# Fitting a nanobody to a DUF1653 domain

One histidine stands out in this site on the DUF1653 domain-containing protein. It sits on a strand and makes hydrogen bonds with two consecutive residues of our starting nanobody, with aromatic rings and charged loops around it.

Target sequence: MKSANEDYCGKYQHFKNKNLYEVIGVARHSETLEEMIIYKALYECEEFGKDQIWVRPKIMFFEQVEYEGSIVPRFMKIS

Starting nanobody: EVQLVESGGGVVQPGGSLRLSCVASRITIRFELMAWYRQTPGNQRDWLATISTGGITKYADSVKGRFTVSRDNAKNTVYLQMNSLRPEDTALYYCRDVMDDYWGQGTLVTVSS

Predicted complex (target, then binder):
């Protein structure tokens, strides 16, 4: 049986700037117990450099957002 | 549509202070990493300060000790307190929602010598 992390892992695209990210795992916040998505930027920027690894609540990562009059996923899985 | 609207810019003498505001609509900033940038003509936007959802702040070396970023989640507003202003602080100042890459229109700060 695959771990829960394998179901979320893959490449995702941000709804607005179209930047690419790789979800590399799911973690649990040790104090709040909230599930967190671990994801890596597949681009370089001045503020955070190359290959920045981010975490954010799973709920926020998979949230639908309003953009240009439509409701779209914040991150769309592309592979 | 999400909007960020900066205000509070103006003309000030060197050594003076200004407080900029960034009011958000159609997004709740309580859950957002927010930042301030500035831009002079012909140059890229320069990062100045970032404030996390929990109030953790980070500053560029050029403004550390002079600028303070803060948030008021009840008013859906982020602030930039600018003290000890210098002529080189003259710029268009922008508010940003960092992770979703929303920008305001900017507010002009002019520090006259």
């Amino acid at each position: 049986m695959k771990s829960a992390n394998e179901d979320y892992c893959g490449k995702y695209q941000h709804f607005k700037n179209k930047n690419l990210y790789e979800v590399i795992g799911v973690a649990r916040h040790s104090e709040t117990l909230e599930e967190m998505i671990i994801y890596k930027a597949l681009y370089e920027c001045e503020e955070f450099g190359k290959d920045q690894i981010w975490v954010r609540p799973k709920i926020m990562f998979f949230e639908q957002v309003e953009y240009e009059g439509s409701i779209v996923p914040r991150f769309m899985k592309i592979s | 549509e999400v909007q960020l609207v900066e205000s509070g810019g103006g003309v000030v003498q060197p050594g003076g202070s200004l407080r900029l505001s960034c009011v958000a609509s159609r997004i709740t900033i309580r859950f957002e990493l927010m930042a301030w940038y500035r831009q002079t003509p012909g140059n890229q936007r320069d990062w100045l300060a970032t404030i996390s959802t929990g109030g953790i702040t980070k500053y560029a070396d050029s403004v550390k000790g002079r600028f303070t970023v803060s948030r008021d989640n009840a008013k859906n507003t982020v602030y930039l307190q600018m003290n000890s202003l210098r002529p080189e602080d003259t710029a268009l100042y922008y508010c940003r929602d960092v992770m979703d890459d929303y920008w305001g229109q900017g507010t002009l700060v002019t520090v006259s010598s």

Every structure here is predicted, and every binding verdict is computed from those structures rather than measured. Numbering is sequential along each chain, with no antibody scheme applied, and residues belong to the nanobody unless marked as the target's. Each variant is built on the running best, initially the starting design.

## CDR3 and the CDR1 edge

Q: In CDR3, D101 hydrogen-bonds to target N17 and, through its backbone, to target K16, while Y102 rests against target F15 and K16. Is D101Y+Y102F a predicted upgrade for binding?

A: No, it's a large predicted downgrade. The nanobody has no reliable placement on the target, and this pair alone cannot tell us which replacement is responsible.

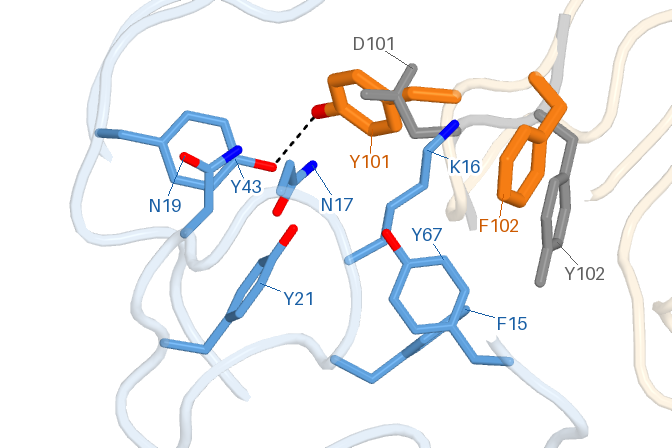
D101Y+Y102F near target F15, K16, N17 and Y67, with old side chains gray, new ones orange and target residues blue. The close-ups each come from a single predicted structure, whose polar contacts are dashed; a bond that most other predictions lack is treated as absent in the text.

Q: R26 in CDR1 forms a salt bridge with target E66. Quick sanity check on R26Y: gain, loss, or wash?

A: A predicted wash. Tyrosine finds no lasting partner, while L33 picks up contact with target F48. The salt bridge seems dispensable, or else the new packing offsets its loss.

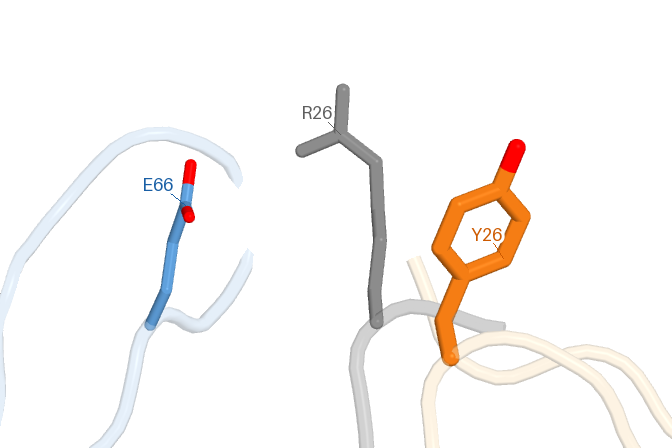
R26Y beside target E66.

Q: D101 makes its two hydrogen bonds with the target's K16–N17 loop. True or false: D101W weakens predicted binding.

A: True, it is modelled as weaker. Tryptophan keeps the backbone bond and lies against both residues, and E32 and D100 gain salt bridges to target R56. These apparently fail to make up for aspartate's charge or its bond to target N17.

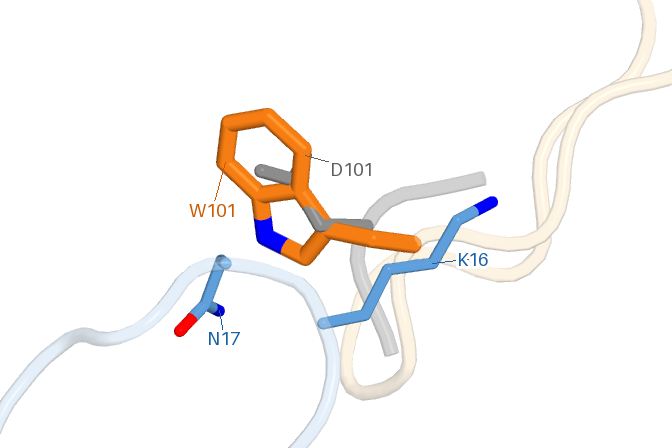
D101W with target K16 and N17.

Q: F31 in CDR1 only grazes target M60. Is F31Y an upgrade over the running best?

A: No, the prediction is a sideways move. Tyrosine stays just as peripheral, so its hydroxyl probably has little to do. Elsewhere, E1 gains a hydrogen bond to the backbone of target E68, without evident benefit.

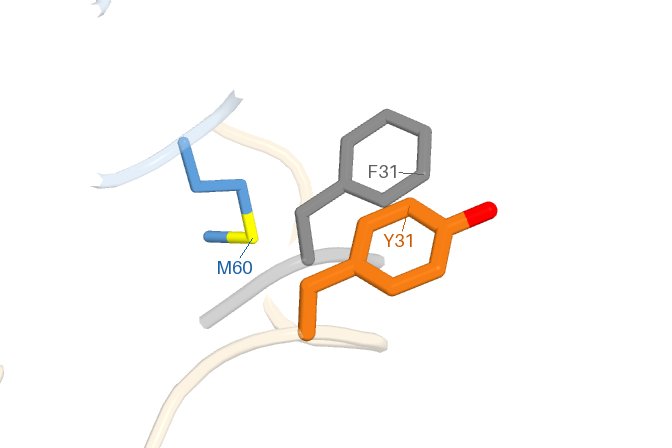
F31Y near target M60.

Q: V98 in CDR3 brushes target F48, and D101 bonds to target K16 and N17. Is V98L+D101T a gain, a loss, or a wash?

A: A heavy computed loss, with no convincing bound arrangement. Losing the aspartate is a plausible cause, though the larger leucine may contribute.

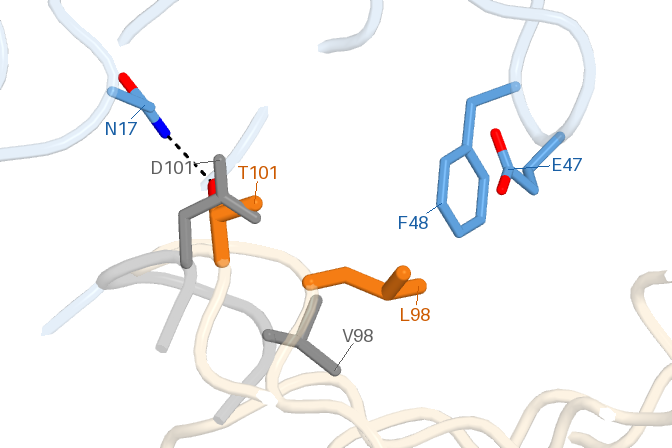
V98L+D101T with target N17, E47 and F48.

Q: D100 in CDR3 hydrogen-bonds to the target's histidine, H14, sits against target F15 and R74, and forms a salt bridge with that arginine. True or false: D100I makes a weaker binder.

A: True, it is predicted to be far weaker, and its docking becomes uncertain. Isoleucine can supply neither the hydrogen bond nor the negative charge, which likely explains the drop.

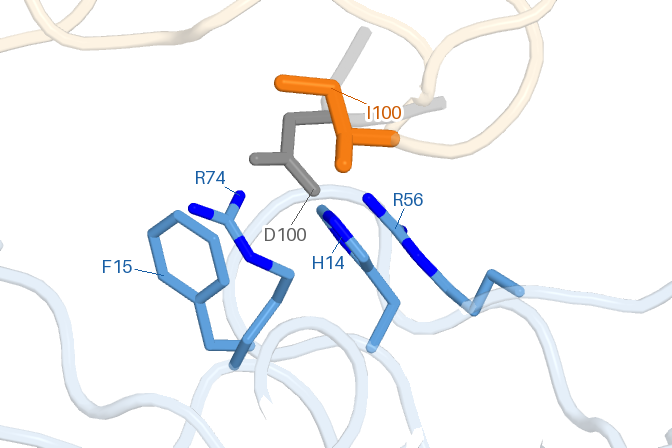
D100I among target H14, F15, R56 and R74.

Q: Back in CDR1, F31 has only marginal contact with target M60. Is F31L an upgrade?

A: No, modelled binding moves sideways. Leucine also just skims target M60. With three side chains performing alike, this position probably contributes little.

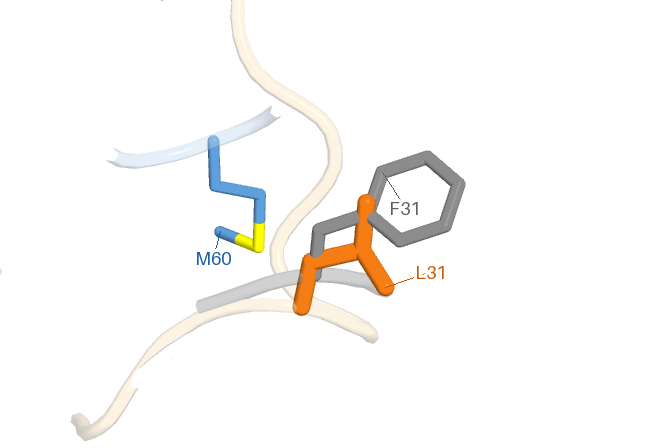
F31L near target M60.

Q: T28 in CDR1 has no regular target partner. M99 in CDR3 leans on target W54 and bonds through its backbone to target H14. Quick check on T28D+M99P: gain, loss, or wash?

A: A predicted loss. D28 remains unengaged, and proline keeps the backbone bond but gives up target W54. That missing hydrophobic contact is the likelier cause, although neither replacement is tested alone.

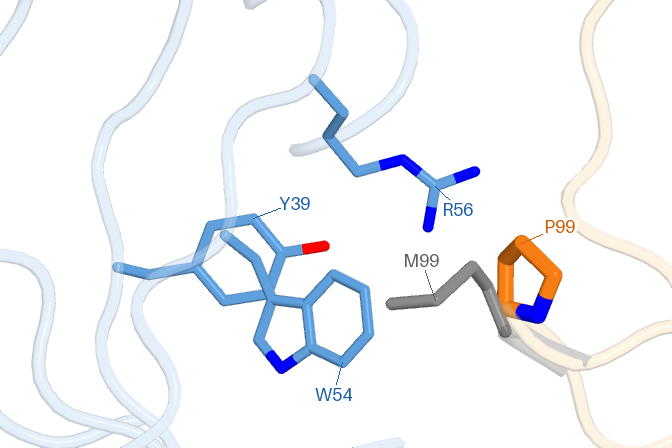
M99P with target Y39, W54 and R56.

Q: T53 in CDR2 makes no consistent target contact, whereas D101 holds target K16 and N17. True or false: T53S+D101S weakens binding.

A: True, computed binding is weaker, and no dependable pose emerges. Suspicion falls on D101S because it alters a contact residue, but the pairing leaves that unproven.

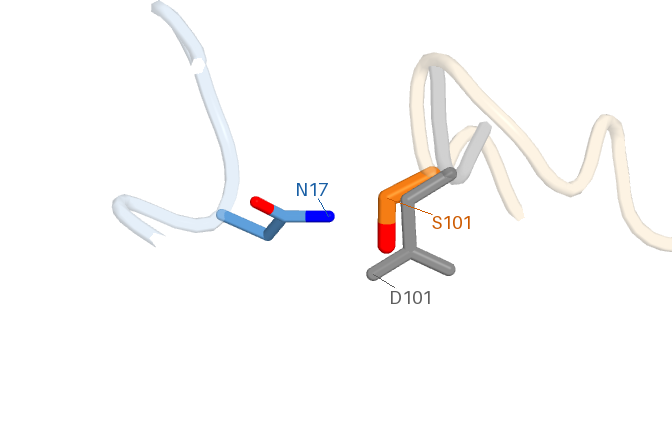
D101S beside target N17.

## Along CDR3, from its base

Q: R96, at the start of CDR3, forms a salt bridge with target E47. Is R96I an upgrade over the running best?

A: No, it's predicted to be a sideways move. Isoleucine does not engage the target, and framework Y37 also loses its hydrogen bond to target E47. These polar links appear to matter little in this design.

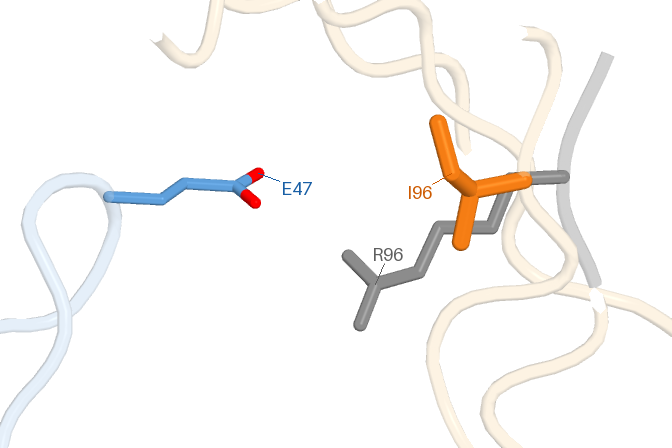
R96I near target E47.

Q: At the other end of CDR3, Y102 lies against target F15 and K16. Y102F on its own: gain, loss, or wash?

A: A predicted gain, and it becomes the running best. Phenylalanine keeps both contacts and adds target Y67, while E1 bonds to the backbone of target E68. Dropping the hydroxyl may let the ring settle better among aromatic neighbors. This also points to D101Y as the trouble in the first variant.

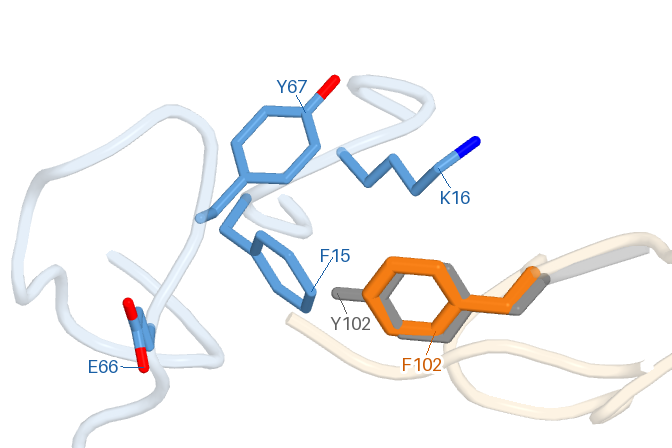
Y102F among target F15, K16, E66 and Y67.

Q: R96 now scarcely reaches target E47, while D100 still engages target H14, F15 and R74. True or false: R96K+D100W makes a weaker binder.

A: True, much weaker in the prediction, with no trustworthy placement. Lysine preserves the charge at 96, whereas tryptophan puts a bulky neutral ring where an acid meets an arginine. The latter seems the likelier problem given D100I, though it is not isolated here.

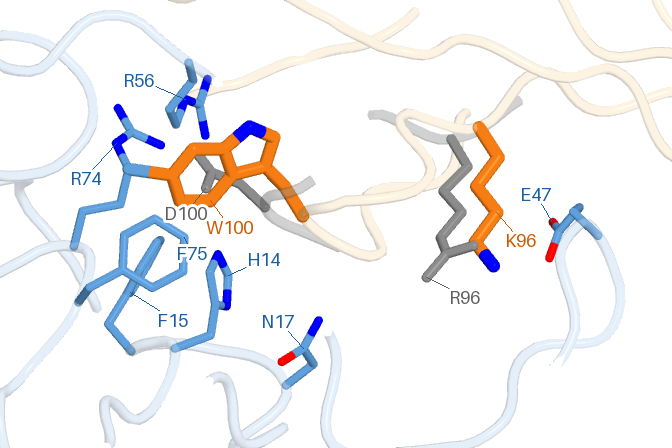
R96K+D100W with target H14, F15, E47 and R74.

Q: M99 contacts target W54 with its side chain and target H14 with its backbone. Is M99W an upgrade?

A: No, it's a computed downgrade. Both contacts survive, K58 gains a hydrogen bond to the backbone of target E47, and Y37 loses its bond to that glutamate. These shifts do not clearly explain the result.

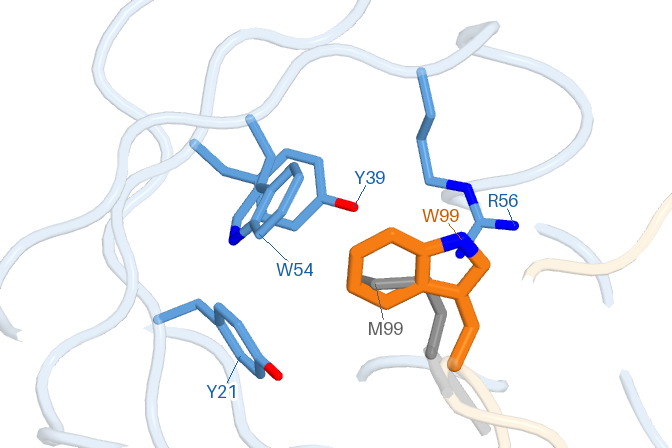
M99W among target Y21, Y39, W54 and R56.

Q: D100 engages target H14, F15 and R74, and D101 meets target K16 and N17. Sanity check on D100Y+D101L: gain, loss, or wash?

A: A large predicted loss, leaving the bound position unresolved. Both acids disappear at once, and larger, greasier side chains presumably cannot stand in for their polar bonds.

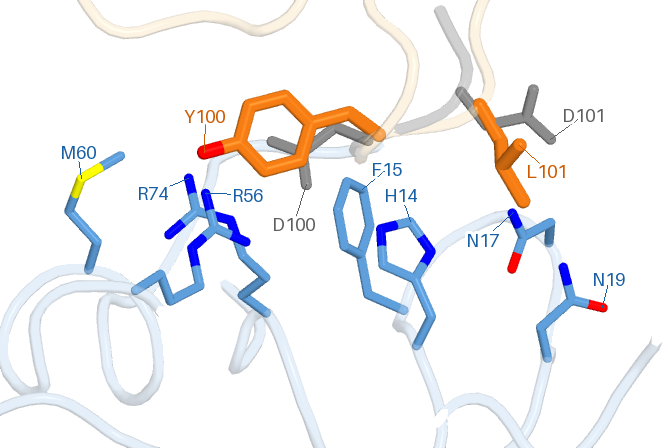
D100Y+D101L laid onto the earlier design's pose, near target H14, F15, N17 and R74.

## CDR2 and the target's E47–F48 loop

Q: T50 in CDR2 hydrogen-bonds to target E47. True or false: T50Y weakens binding.

A: False, predicted binding is stronger, and T50Y joins Y102F in the running best. Tyrosine trades the hydrogen bond for packing against target E47 and F48, and Y37 also settles against target E47. A broad ring probably covers this loop better than a small threonine can.

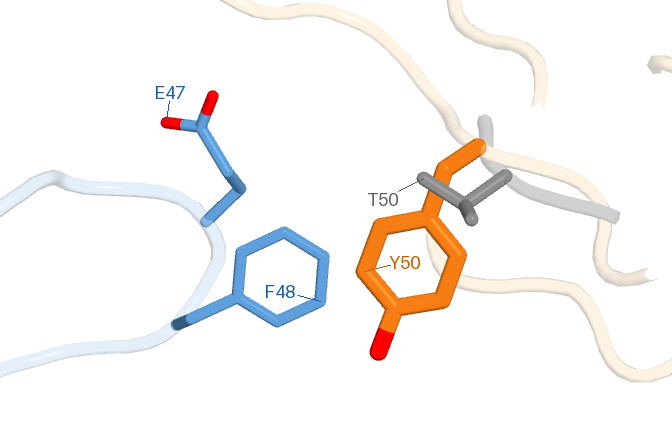
T50Y with target E47 and F48.

Q: Y50 now covers target E47 and F48, while D101 bonds to target K16 and N17 and rests against the latter. Is Y50I+D101P an upgrade?

A: No, it's a steep predicted downgrade with no credible docking. Proline restricts the backbone and removes its amide hydrogen, and isoleucine removes the newly added ring. Either could hurt.

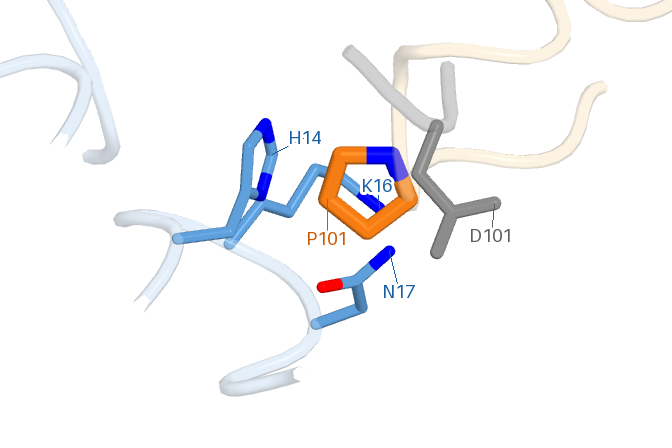
D101P laid onto the earlier design's pose, near target H14, K16 and N17.

## Around the target's H14 and W54

Q: M99 still touches target W54 and bonds to target H14. With Y50 in place, is M99W a gain, a loss, or a wash?

A: A modelled loss. Tryptophan retains both contacts, but D100 loses its hydrogen bond to target H14 and its packing against target R74. The bigger ring may be nudging its neighbor out of position.

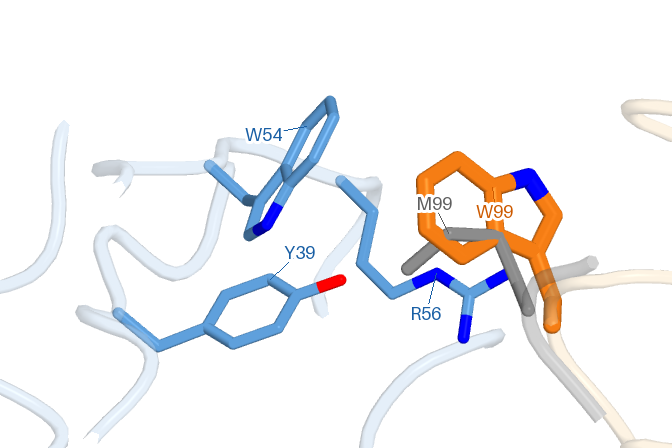
M99W with target Y39, W54 and R56.

Q: D101 remains hydrogen-bonded to target K16 and N17. True or false: D101H makes a weaker binder.

A: True, it is expected to be far weaker, and the complex has no well-defined arrangement. Histidine can form hydrogen bonds, so polarity alone seems insufficient. Aspartate's particular shape and charge probably both matter beside the target's lysine and asparagine.

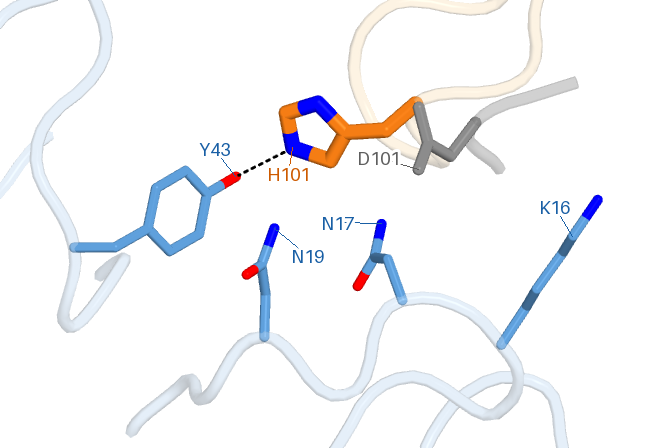
D101H among target K16, N17, N19 and Y43.

Q: E32 in CDR1 has no stable target contact, and M99 meets target W54 and H14. Is E32Y+M99W an upgrade over the running best?

A: Yes, it's a predicted upgrade, and both replacements are kept. Y32 lies against target M60 and hydrogen-bonds to target R74. W99 keeps methionine's contacts and adds target F48. Meanwhile, framework W47 loses contact with target E46, and D101 loses its hydrogen bond to target N17, so that bond alone is unlikely to explain aspartate's value.

Since M99W alone hurts this same design, E32Y makes the difference, perhaps by steadying a pose that accommodates the larger ring. E32Y is never tested alone, so whether tryptophan helps remains open.

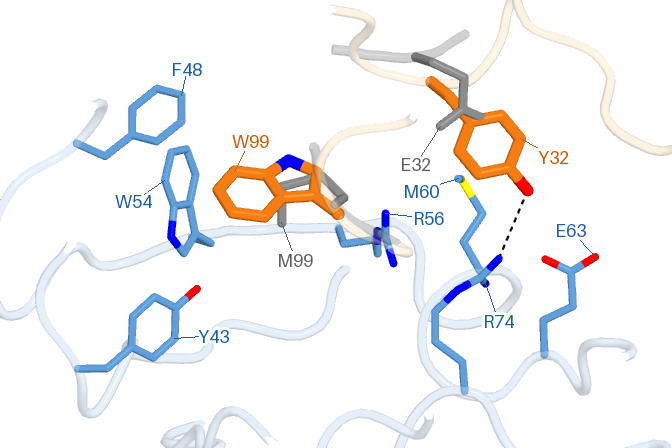
E32Y+M99W among target F48, W54, M60 and R74.

## What this target wants

The best design overall carries E32Y+T50Y+M99W+Y102F. Its interface is confidently modelled, and its predicted binding is far better than the starting nanobody's.

Final nanobody: EVQLVESGGGVVQPGGSLRLSCVASRITIRFYLMAWYRQTPGNQRDWLAYISTGGITKYADSVKGRFTVSRDNAKNTVYLQMNSLRPEDTALYYCRDVWDDFWGQGTLVTVSS

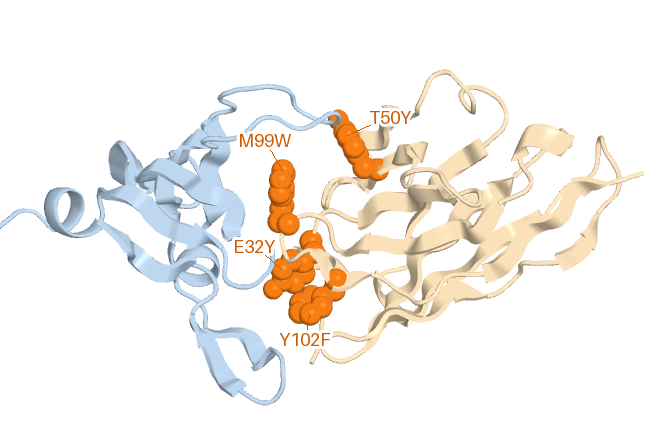
The final complex, with the target pale blue, the nanobody pale orange and side chains that differ from the start as orange spheres.

The predictions favor an interface carried by CDR3, with two aspartates at its center. D100 pairs with target H14 and R74, and D101 sits against target K16 and N17. Backbone hydrogen bonds from positions 99 and 101 fasten the loop to target H14 and K16.

Around that polar center, they favor aromatic packing: phenylalanine at 102 against target F15, K16 and Y67, tyrosine at 50 against target F48, and tyrosine at 32 together with tryptophan at 99, spanning target M60, R74, F48 and W54. Positions 26, 31 and 96 look more forgiving, as the single replacements tried there barely shift predicted binding, even when a salt bridge goes.

Above all, the predictions argue against replacing either aspartate, since every variant that does so fares worse, whether the newcomer is small, polar, aliphatic or aromatic. They also discourage tryptophan at 99 without tyrosine at 32 and, less certainly, proline at 99, which gives up the contact with target W54.